User: The target is a DNA-binding protein from Flavobacteriaceae. What site does this minibinder face?

Target: MNSIKNLERLQLLHFLIKMEQTGSPMELADKLRVGERTAYLLLEQLKDYKAKIAYDRSRKTYFYKNDFELEVSISVAVSNGGQITHLFDGSYFVKG

Starting binder: DEQIEQLKEIIEFLKLNMKIMRFMMPENSPEFKERMARIMRDMDRLEELMKNGPDAELEVEVTATVAKPVSKKQQ

Predicted complex (target, then binder):
């Protein structure tokens, strides 16, 4: 299960790939404020969600080979002694 | 305390989502206006919960996941 912080990083990564403005692996890690290993792990997470990602050496950017949209679903509920009250359920797109 | 940090992290996620939306969507579209209003309402609810959140009798459950990847057929 992804942490909320990890979902925020995936949101930004998806945006950068959609805009074809990631930069090299090192530049991407810097934009995401993570190390290069974490940047590769985030790319692998998108691939696990069926994104087809390639790297263009001349443009220095990752890009999608398929039409991929990232949608994050967030639910918040409050439990009081087994009584569950949903505050909201939301879907949040990172859409181009 | 962990639950408060989760709520803060959700708020930061939503703030980034709004910034991306402003960059990528026409601001006068009905879709933009609807989504922005929902995000702002959700943030208000989260801030209200944080004001009441230290109560040890309340348990906040957060579920966050990738909902649905879109297929290639939408070019």
């Amino acid at each position: 299960m992804n942490s909320i912080k990890n979902l925020e990083r995936l949101q930004l990564l998806h945006f950068l790939i959609k805009m074809e403005q990631t930069g090299s692996p090192m530049e991407l890690a810097d934009k995401l404020r993570v190390g290069e290993r974490t940047a590769y792990l985030l790319l692998e997470q998108l691939k696990d969600y069926k994104a087809k990602i390639a790297y263009d050496r001349s443009r220095k950017t990752y890009f999608y080979k398929n039409d991929f949209e990232l949608e994050v679903s967030i639910s918040v509920a409050v439990s009081n002694g087994g009584q569950i009250t949903h505050l909201f359920d939301g879907s949040y797109f990172v859409k181009g | 305390d962990e639950q408060i940090e989760q709520l803060k992290e959700i708020i930061e996620f939503l703030k980034l989502n709004m910034k991306i939306m402003r960059f990528m969507m026409p601001e006068n579209s009905p879709e933009f206006k609807e989504r922005m209003a929902r995000i702002m309402r959700d943030m208000d609810r989260l801030e209200e919960l944080m004001k009441n959140g230290p109560d040890a009798e309340l348990e906040v459950e957060v579920t966050a996941t990738v909902a649905k990847p879109v297929s290639k057929k939408q070019q």

Advisor: The site spans a target helix carrying Ile4, Gln11 and Phe15, a strand running from Leu70 to Asn80, and a stretch containing Phe88, Tyr92 and Phe93. The binder meets it with two helices and a strand. All structures here, and every gain, loss or tie, are computed estimates rather than measurements. Each variant is built on and compared with the current lead, initially the starting binder.

User: What do the swaps F13Y, E57D and L58K do?

Advisor: They are predicted to impair binding. Binder Phe13, in the first helix, nestles among target Leu7, Val72, Ile74 and Tyr92. Tyrosine loses Leu7, and binder Asn17 loses its hydrogen bonds to target Gln11 and Phe93. A hydroxyl may suit this greasy pocket poorly, though the strand swaps could also matter.

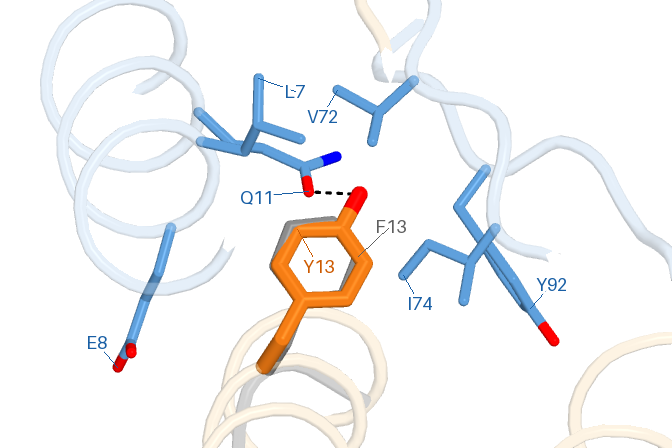
F13Y beside target Leu7, Gln11 and Tyr92, with the old side chain gray, the new one orange and target residues blue. These views use one predicted model apiece and draw its polar contacts as dashes; the description keeps to bonds found in a majority of the models.

User: And E9Q, K72R and Q75R?

Advisor: Predicted affinity is about unchanged, so the current lead stays. Binder position 9 rests against target Ile4 with or without its charge, and neither tail arginine finds a lasting partner.

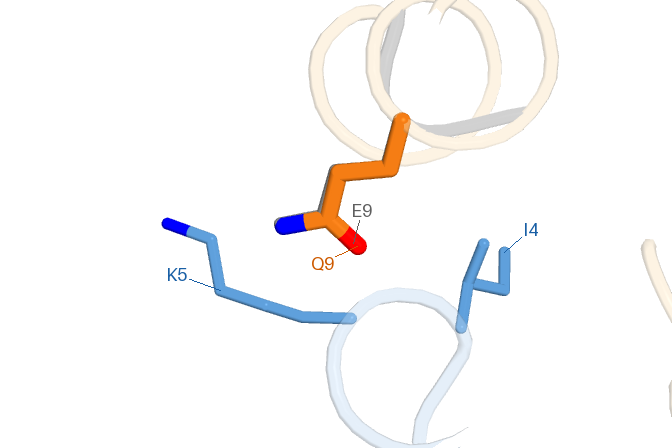
E9Q near target Ile4 and Lys5.

User: What about E9Y, I20E and E57I?

Advisor: Predicted affinity decreases sharply. Binder Ile20 lies against target Gln11, Phe15 and Val94. Glutamate hydrogen-bonds to Gln11 but leaves Val94, and a charge beside Phe15 is plausibly costly. The binder also shifts, bringing its Glu12 near the like-charged target Glu8. New contacts from binder Tyr9 and Ile57 do not compensate.

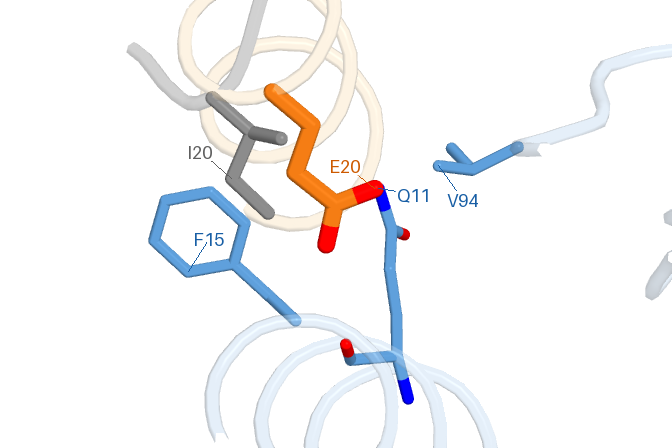
I20E with target Gln11, Phe15 and Val94.

User: How do I20V, D42T, V62A and A64D fare?

Advisor: This variant ranks far lower. It cannot be placed reliably on the target, so its contacts are unknown. Possible causes include removing binder Asp42, which hydrogen-bonds to target Tyr92, and putting a charge at binder position 64, near target Leu7.

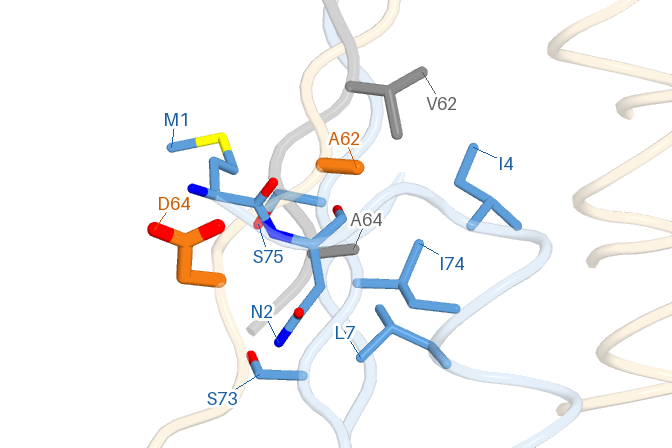
A64D and V62A laid onto the earlier pose, near target Asn2, Ile4 and Leu7.

User: What happens with L14M and V70L?

Advisor: The ranking hardly moves, and neither swap is kept. Binder Met14 retains leucine's contact with target Tyr92 and also reaches Phe88, without evident benefit. Binder Leu70, in the tail, makes no persistent contact.

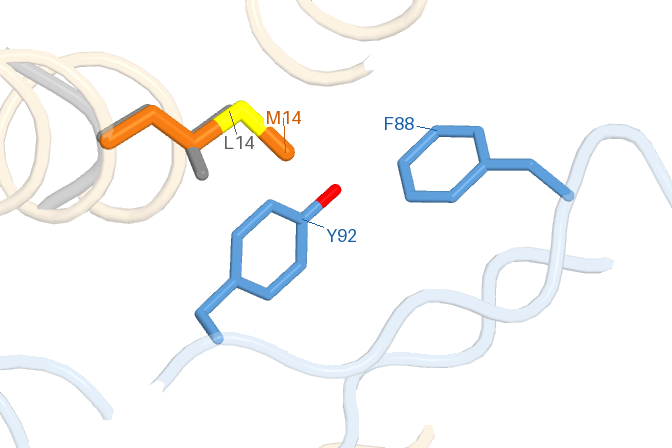
L14M beside target Phe88 and Tyr92.

User: And D42H with E61I?

Advisor: Predicted affinity increases greatly, making this the current lead. Binder Glu61 only grazes target Ser75, whereas Ile61 pairs its backbone with target Ala77 and touches Ser79. Isoleucine's preference for strands may help that pairing. In the second helix, binder His42 keeps aspartate's contact with target Phe88 and hydrogen bond to Tyr92. Either swap, or both, could supply the gain.

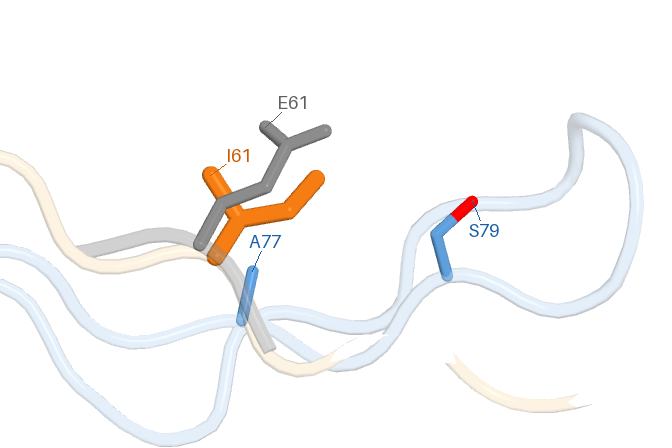
E61I with target Ala77 and Ser79.

User: What do L14M, R45W and A67W give?

Advisor: They are disfavored by the calculation. Binder Arg45 hydrogen-bonds to the backbone of target Leu87; tryptophan trades that for packing against Leu87 and Phe88. Binder Trp67 keeps only its backbone bond to target Glu71, and binder Asn17 loses its bond to target Phe93. Since L14M appeared in a neutral variant, the tryptophans seem likelier causes.

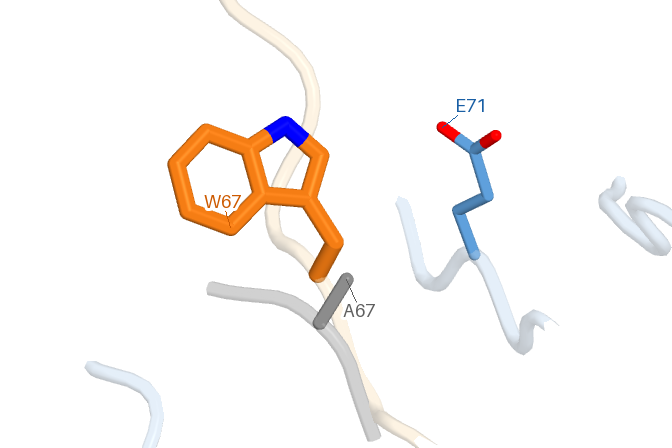
A67W beside target Glu71.

User: How about M24L and T65V?

Advisor: Predicted affinity is lower. Binder Met24 spans target Phe15, Met19 and Val94, while leucine reaches only Phe15. Binder position 65 keeps its backbone bond to target Ser73. Methionine's long, flexible chain may fit this patch better, although the swaps are not separated.

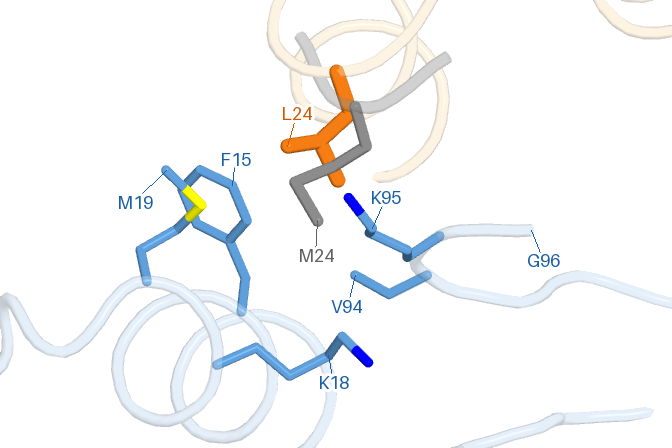
M24L near target Phe15, Met19 and Val94.

User: And I10V, I39Q and K73L?

Advisor: The variant ranks lower. Binder Val10 still touches target Ile4 and Ile74, binder Gln39 still meets target Tyr92, and the tail leucine has no stable partner. These contacts do not explain the drop, though less hydrophobic bulk might contribute.

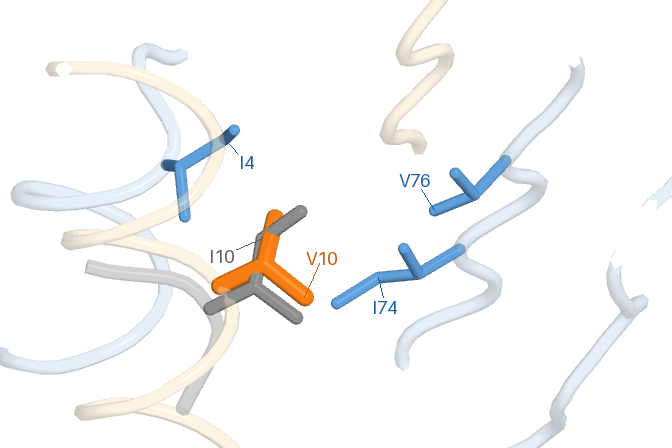
I10V among target Ile4, Ile74 and Val76.

User: What follows from I10Y, H42Q and K72L?

Advisor: They are predicted to impair binding severely, and no dependable arrangement emerges. Tyrosine may be too large for binder Ile10's place against target Ile4 and Ile74. Glutamine might also fail to reproduce binder His42's fit with target Phe88 and Tyr92.

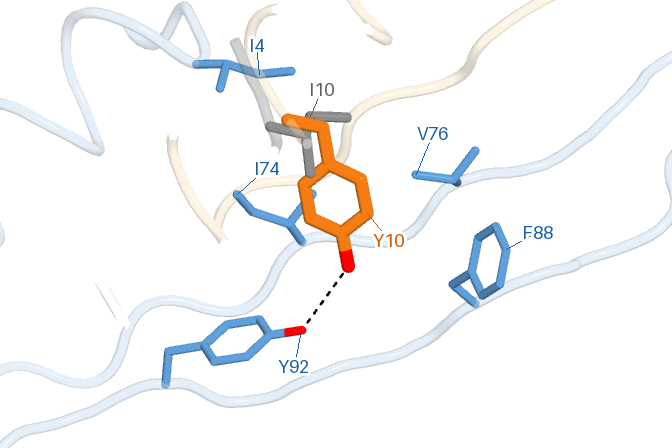
I10Y with target Ile4, Ile74, Phe88 and Tyr92.

User: What about E9L, I20V, E57R and E59F?

Advisor: Predicted affinity is much lower. The binder strand slides, so its Arg57 pairs with target Ser79 and its Phe59 with target Ala77. The phenyl ring gains packing, but binder Val20 no longer reaches target Gln11, and binder Met24 and Leu46 lose target Val94 and Val76, respectively. The helices' losses may outweigh the strand's gains.

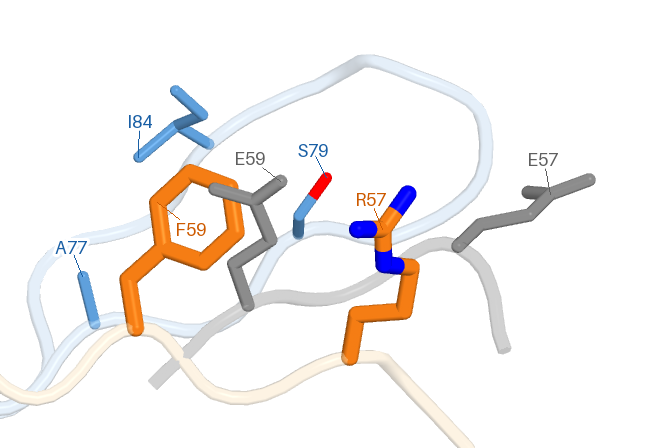
E59F and E57R near target Ala77, Ser79 and Ile84, with the old binder laid onto the new pose.

User: And I20L, E59L, T65G and V66E?

Advisor: These are predicted to improve binding, and all enter the current lead. The strand pairing shifts by two residues: binder position 59 moves from target Ser79 to Ala77, and binder position 65 from target Ser73 to Glu71. Binder Leu59 lies against target Ala77, Ser79 and Ile84, while binder position 66 exchanges target Tyr49 for Phe68. Binder Leu20 preserves isoleucine's partners. Added strand packing with that helix contact intact may explain the gain.

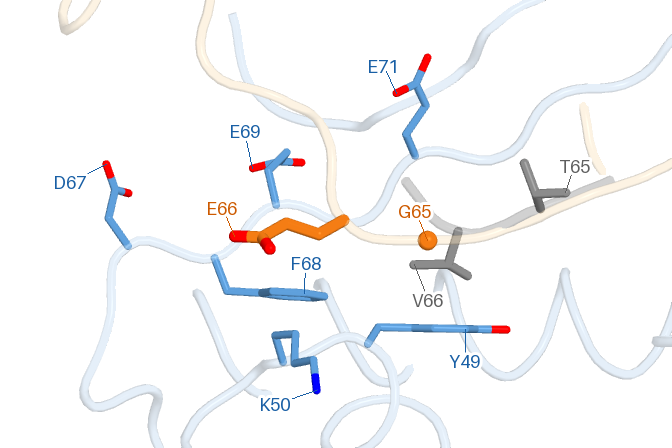
V66E and T65G near target Tyr49, Phe68 and Glu71, with the old binder laid onto the new pose.

User: How do E9I, F13V and G65M compare?

Advisor: They rank far lower. Binder Val13 loses the ring's contacts with target Leu7, Val72, Ile74 and Tyr92, probably leaving the pocket underfilled. Binder Ile9 adds a contact with target Lys5, and binder Met65 keeps its backbone pairing.

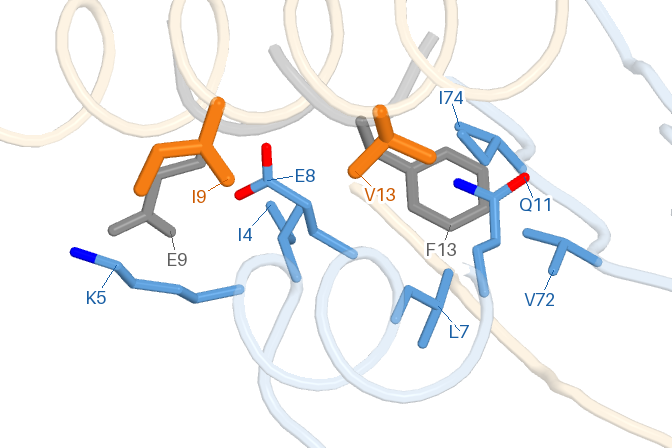
F13V and E9I with target Ile4, Leu7, Val72 and Ile74.

User: What about I10L with F13L?

Advisor: Predicted affinity decreases. Binder Leu10 keeps isoleucine's partners, while binder Leu13 holds target Leu7 and Ile74 and gains Ile4, but misses Val72 and Tyr92. Hydrophobicity alone seems a poor substitute for the ring's reach.

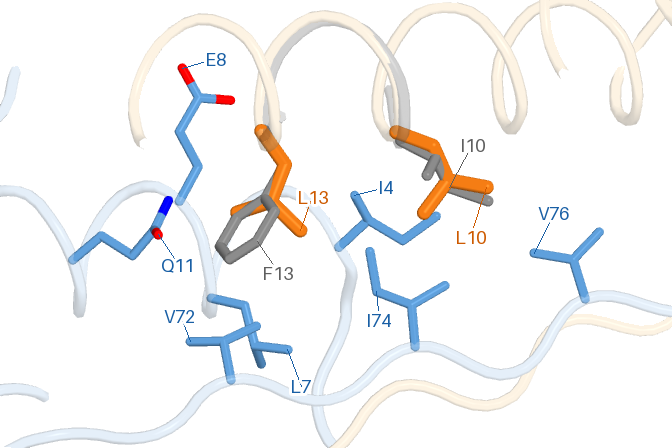
F13L and I10L among target Ile4, Leu7, Val72 and Ile74.

User: And F13Y, L14P, L46Y and G65I?

Advisor: This set is strongly disfavored by the calculation, with no trustworthy placement. Proline could disrupt the first helix where binder Leu14 meets target Tyr92. Tyrosine could crowd binder Leu46's spot against target Val76 and Phe88. No single cause can be assigned.

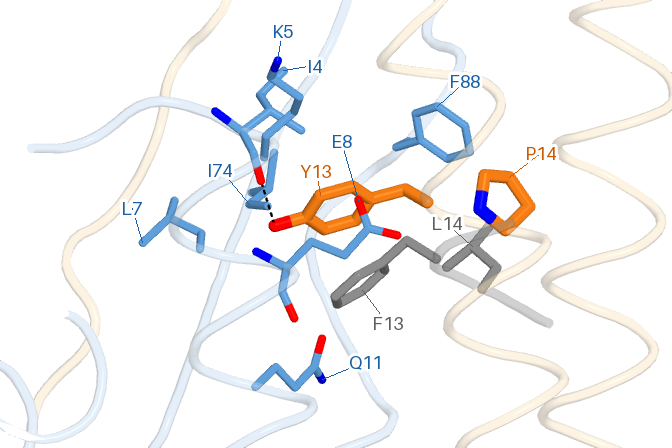
F13Y and L14P near target Leu7, Gln11, Ile74 and Phe88.

User: What do M21F and E66V do?

Advisor: Predicted affinity decreases steeply. Binder Val66 returns from target Phe68 to Tyr49, and binder Arg35 loses its bond to the backbone of target Lys95. Binder position 21 only skims the target either way, so any harm from the larger ring may be indirect.

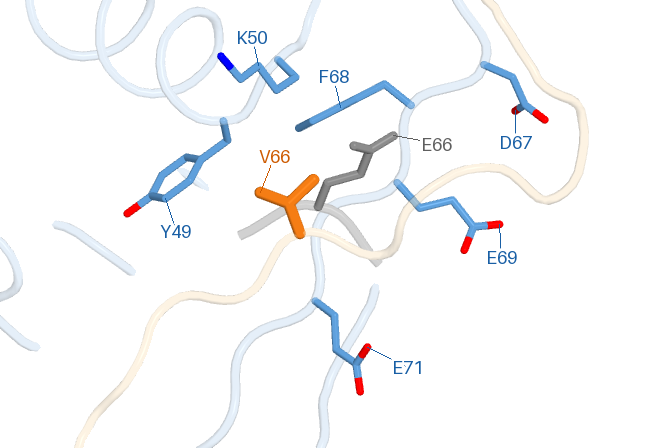
E66V with target Tyr49 and Phe68.

User: How about H42L, T63Y and G65I?

Advisor: The variant ranks much lower. Binder Leu42 still touches target Phe88, but its side chain cannot hydrogen-bond to Tyr92. The bulkier strand residues add packing against target Ser73 and Glu71, yet the binder shifts, separating its Ile10 from target Ile74 and its Leu20 from target Val94. Both the missing bond and the extra bulk may matter.

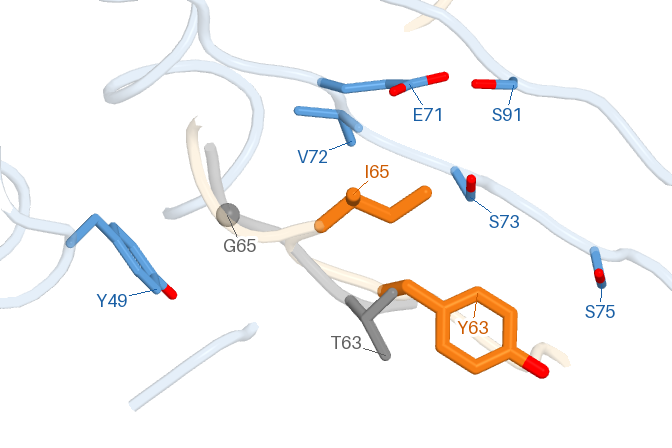
G65I and T63Y beside target Glu71 and Ser73.

User: And E31D, A56G and V62A?

Advisor: Predicted affinity is higher, so this becomes the current lead. Binder Gly56 loosens its contact with target Asn80, while neighboring binder Asp55 gains a backbone hydrogen bond to it, perhaps through glycine's flexibility. Binder Ala62 only brushes target Leu7 and Ile74, against which valine rested, and binder Asp31 has no lasting contact. The contacts explain this gain only partly.

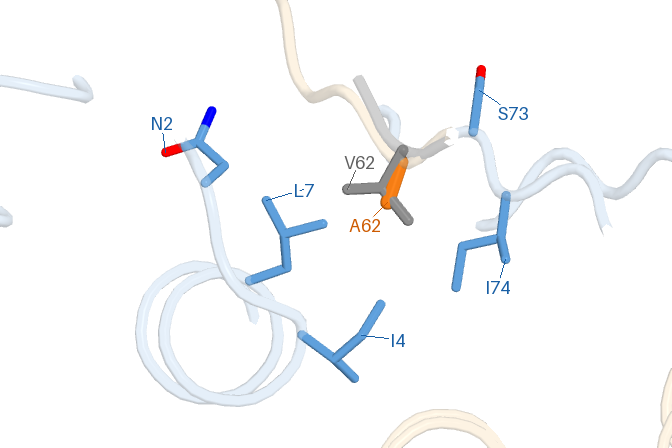
V62A near target Ile4, Leu7 and Ile74.

User: What about E9D, K72A and Q74N?

Advisor: Predicted affinity stays level, and the current lead stands. Binder Asp9 keeps target Ile4 and adds a salt bridge to target Lys5, which may earn little in competition with water. Both tail positions remain unengaged.

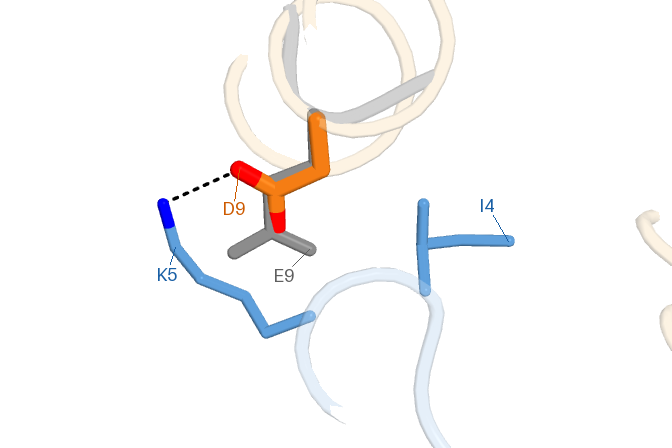
E9D beside target Ile4 and Lys5.

User: Which design is best overall?

Advisor: The one carrying I20L, E31D, D42H, A56G, E59L, E61I, V62A, T65G and V66E. It ranks far higher than the start, with a confidently predicted interface.

Final binder: DEQIEQLKEIIEFLKLNMKLMRFMMPENSPDFKERMARIMRHMDRLEELMKNGPDGELLVIATAGEAKPVSKKQQ

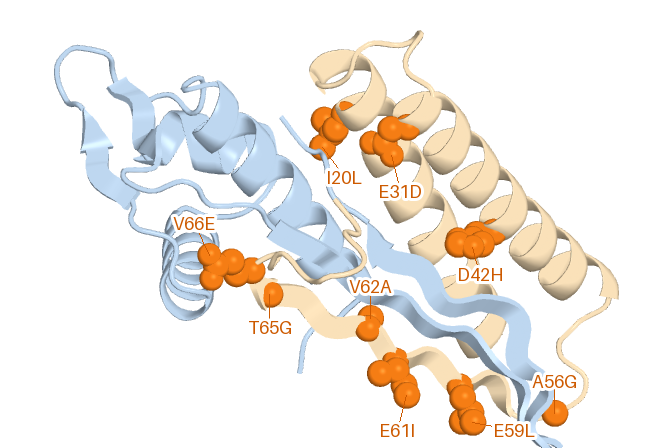
The final complex, with the target pale blue, the binder pale orange and side chains that differ from the start as orange spheres.

User: What does this target want from a binder?

Advisor: The swaps came in groups, so individual preferences are inferences. On the binder's first helix, the predictions favor Phe13 in the pocket of target Leu7, Val72, Ile74 and Tyr92, with binder Ile10 alongside and Asn17 supplying hydrogen bonds. They also favor hydrophobic side chains with enough reach, binder Leu20 and Met24, over target Phe15 and Val94. On the second helix, they favor binder His42, which both packs against and hydrogen-bonds to target Tyr92.

The favored strand pairs its backbone along target Glu71 to Ser79, with hydrophobic residues at binder positions 59 and 61, glycine at 65 and glutamate at 66. In the binder, the predictions argue against shrinking or hydroxylating Phe13, resizing Ile10, shortening or charging position 20, adding bulk at 65, and placing proline in the first helix. Changes to the far tail show no predicted benefit.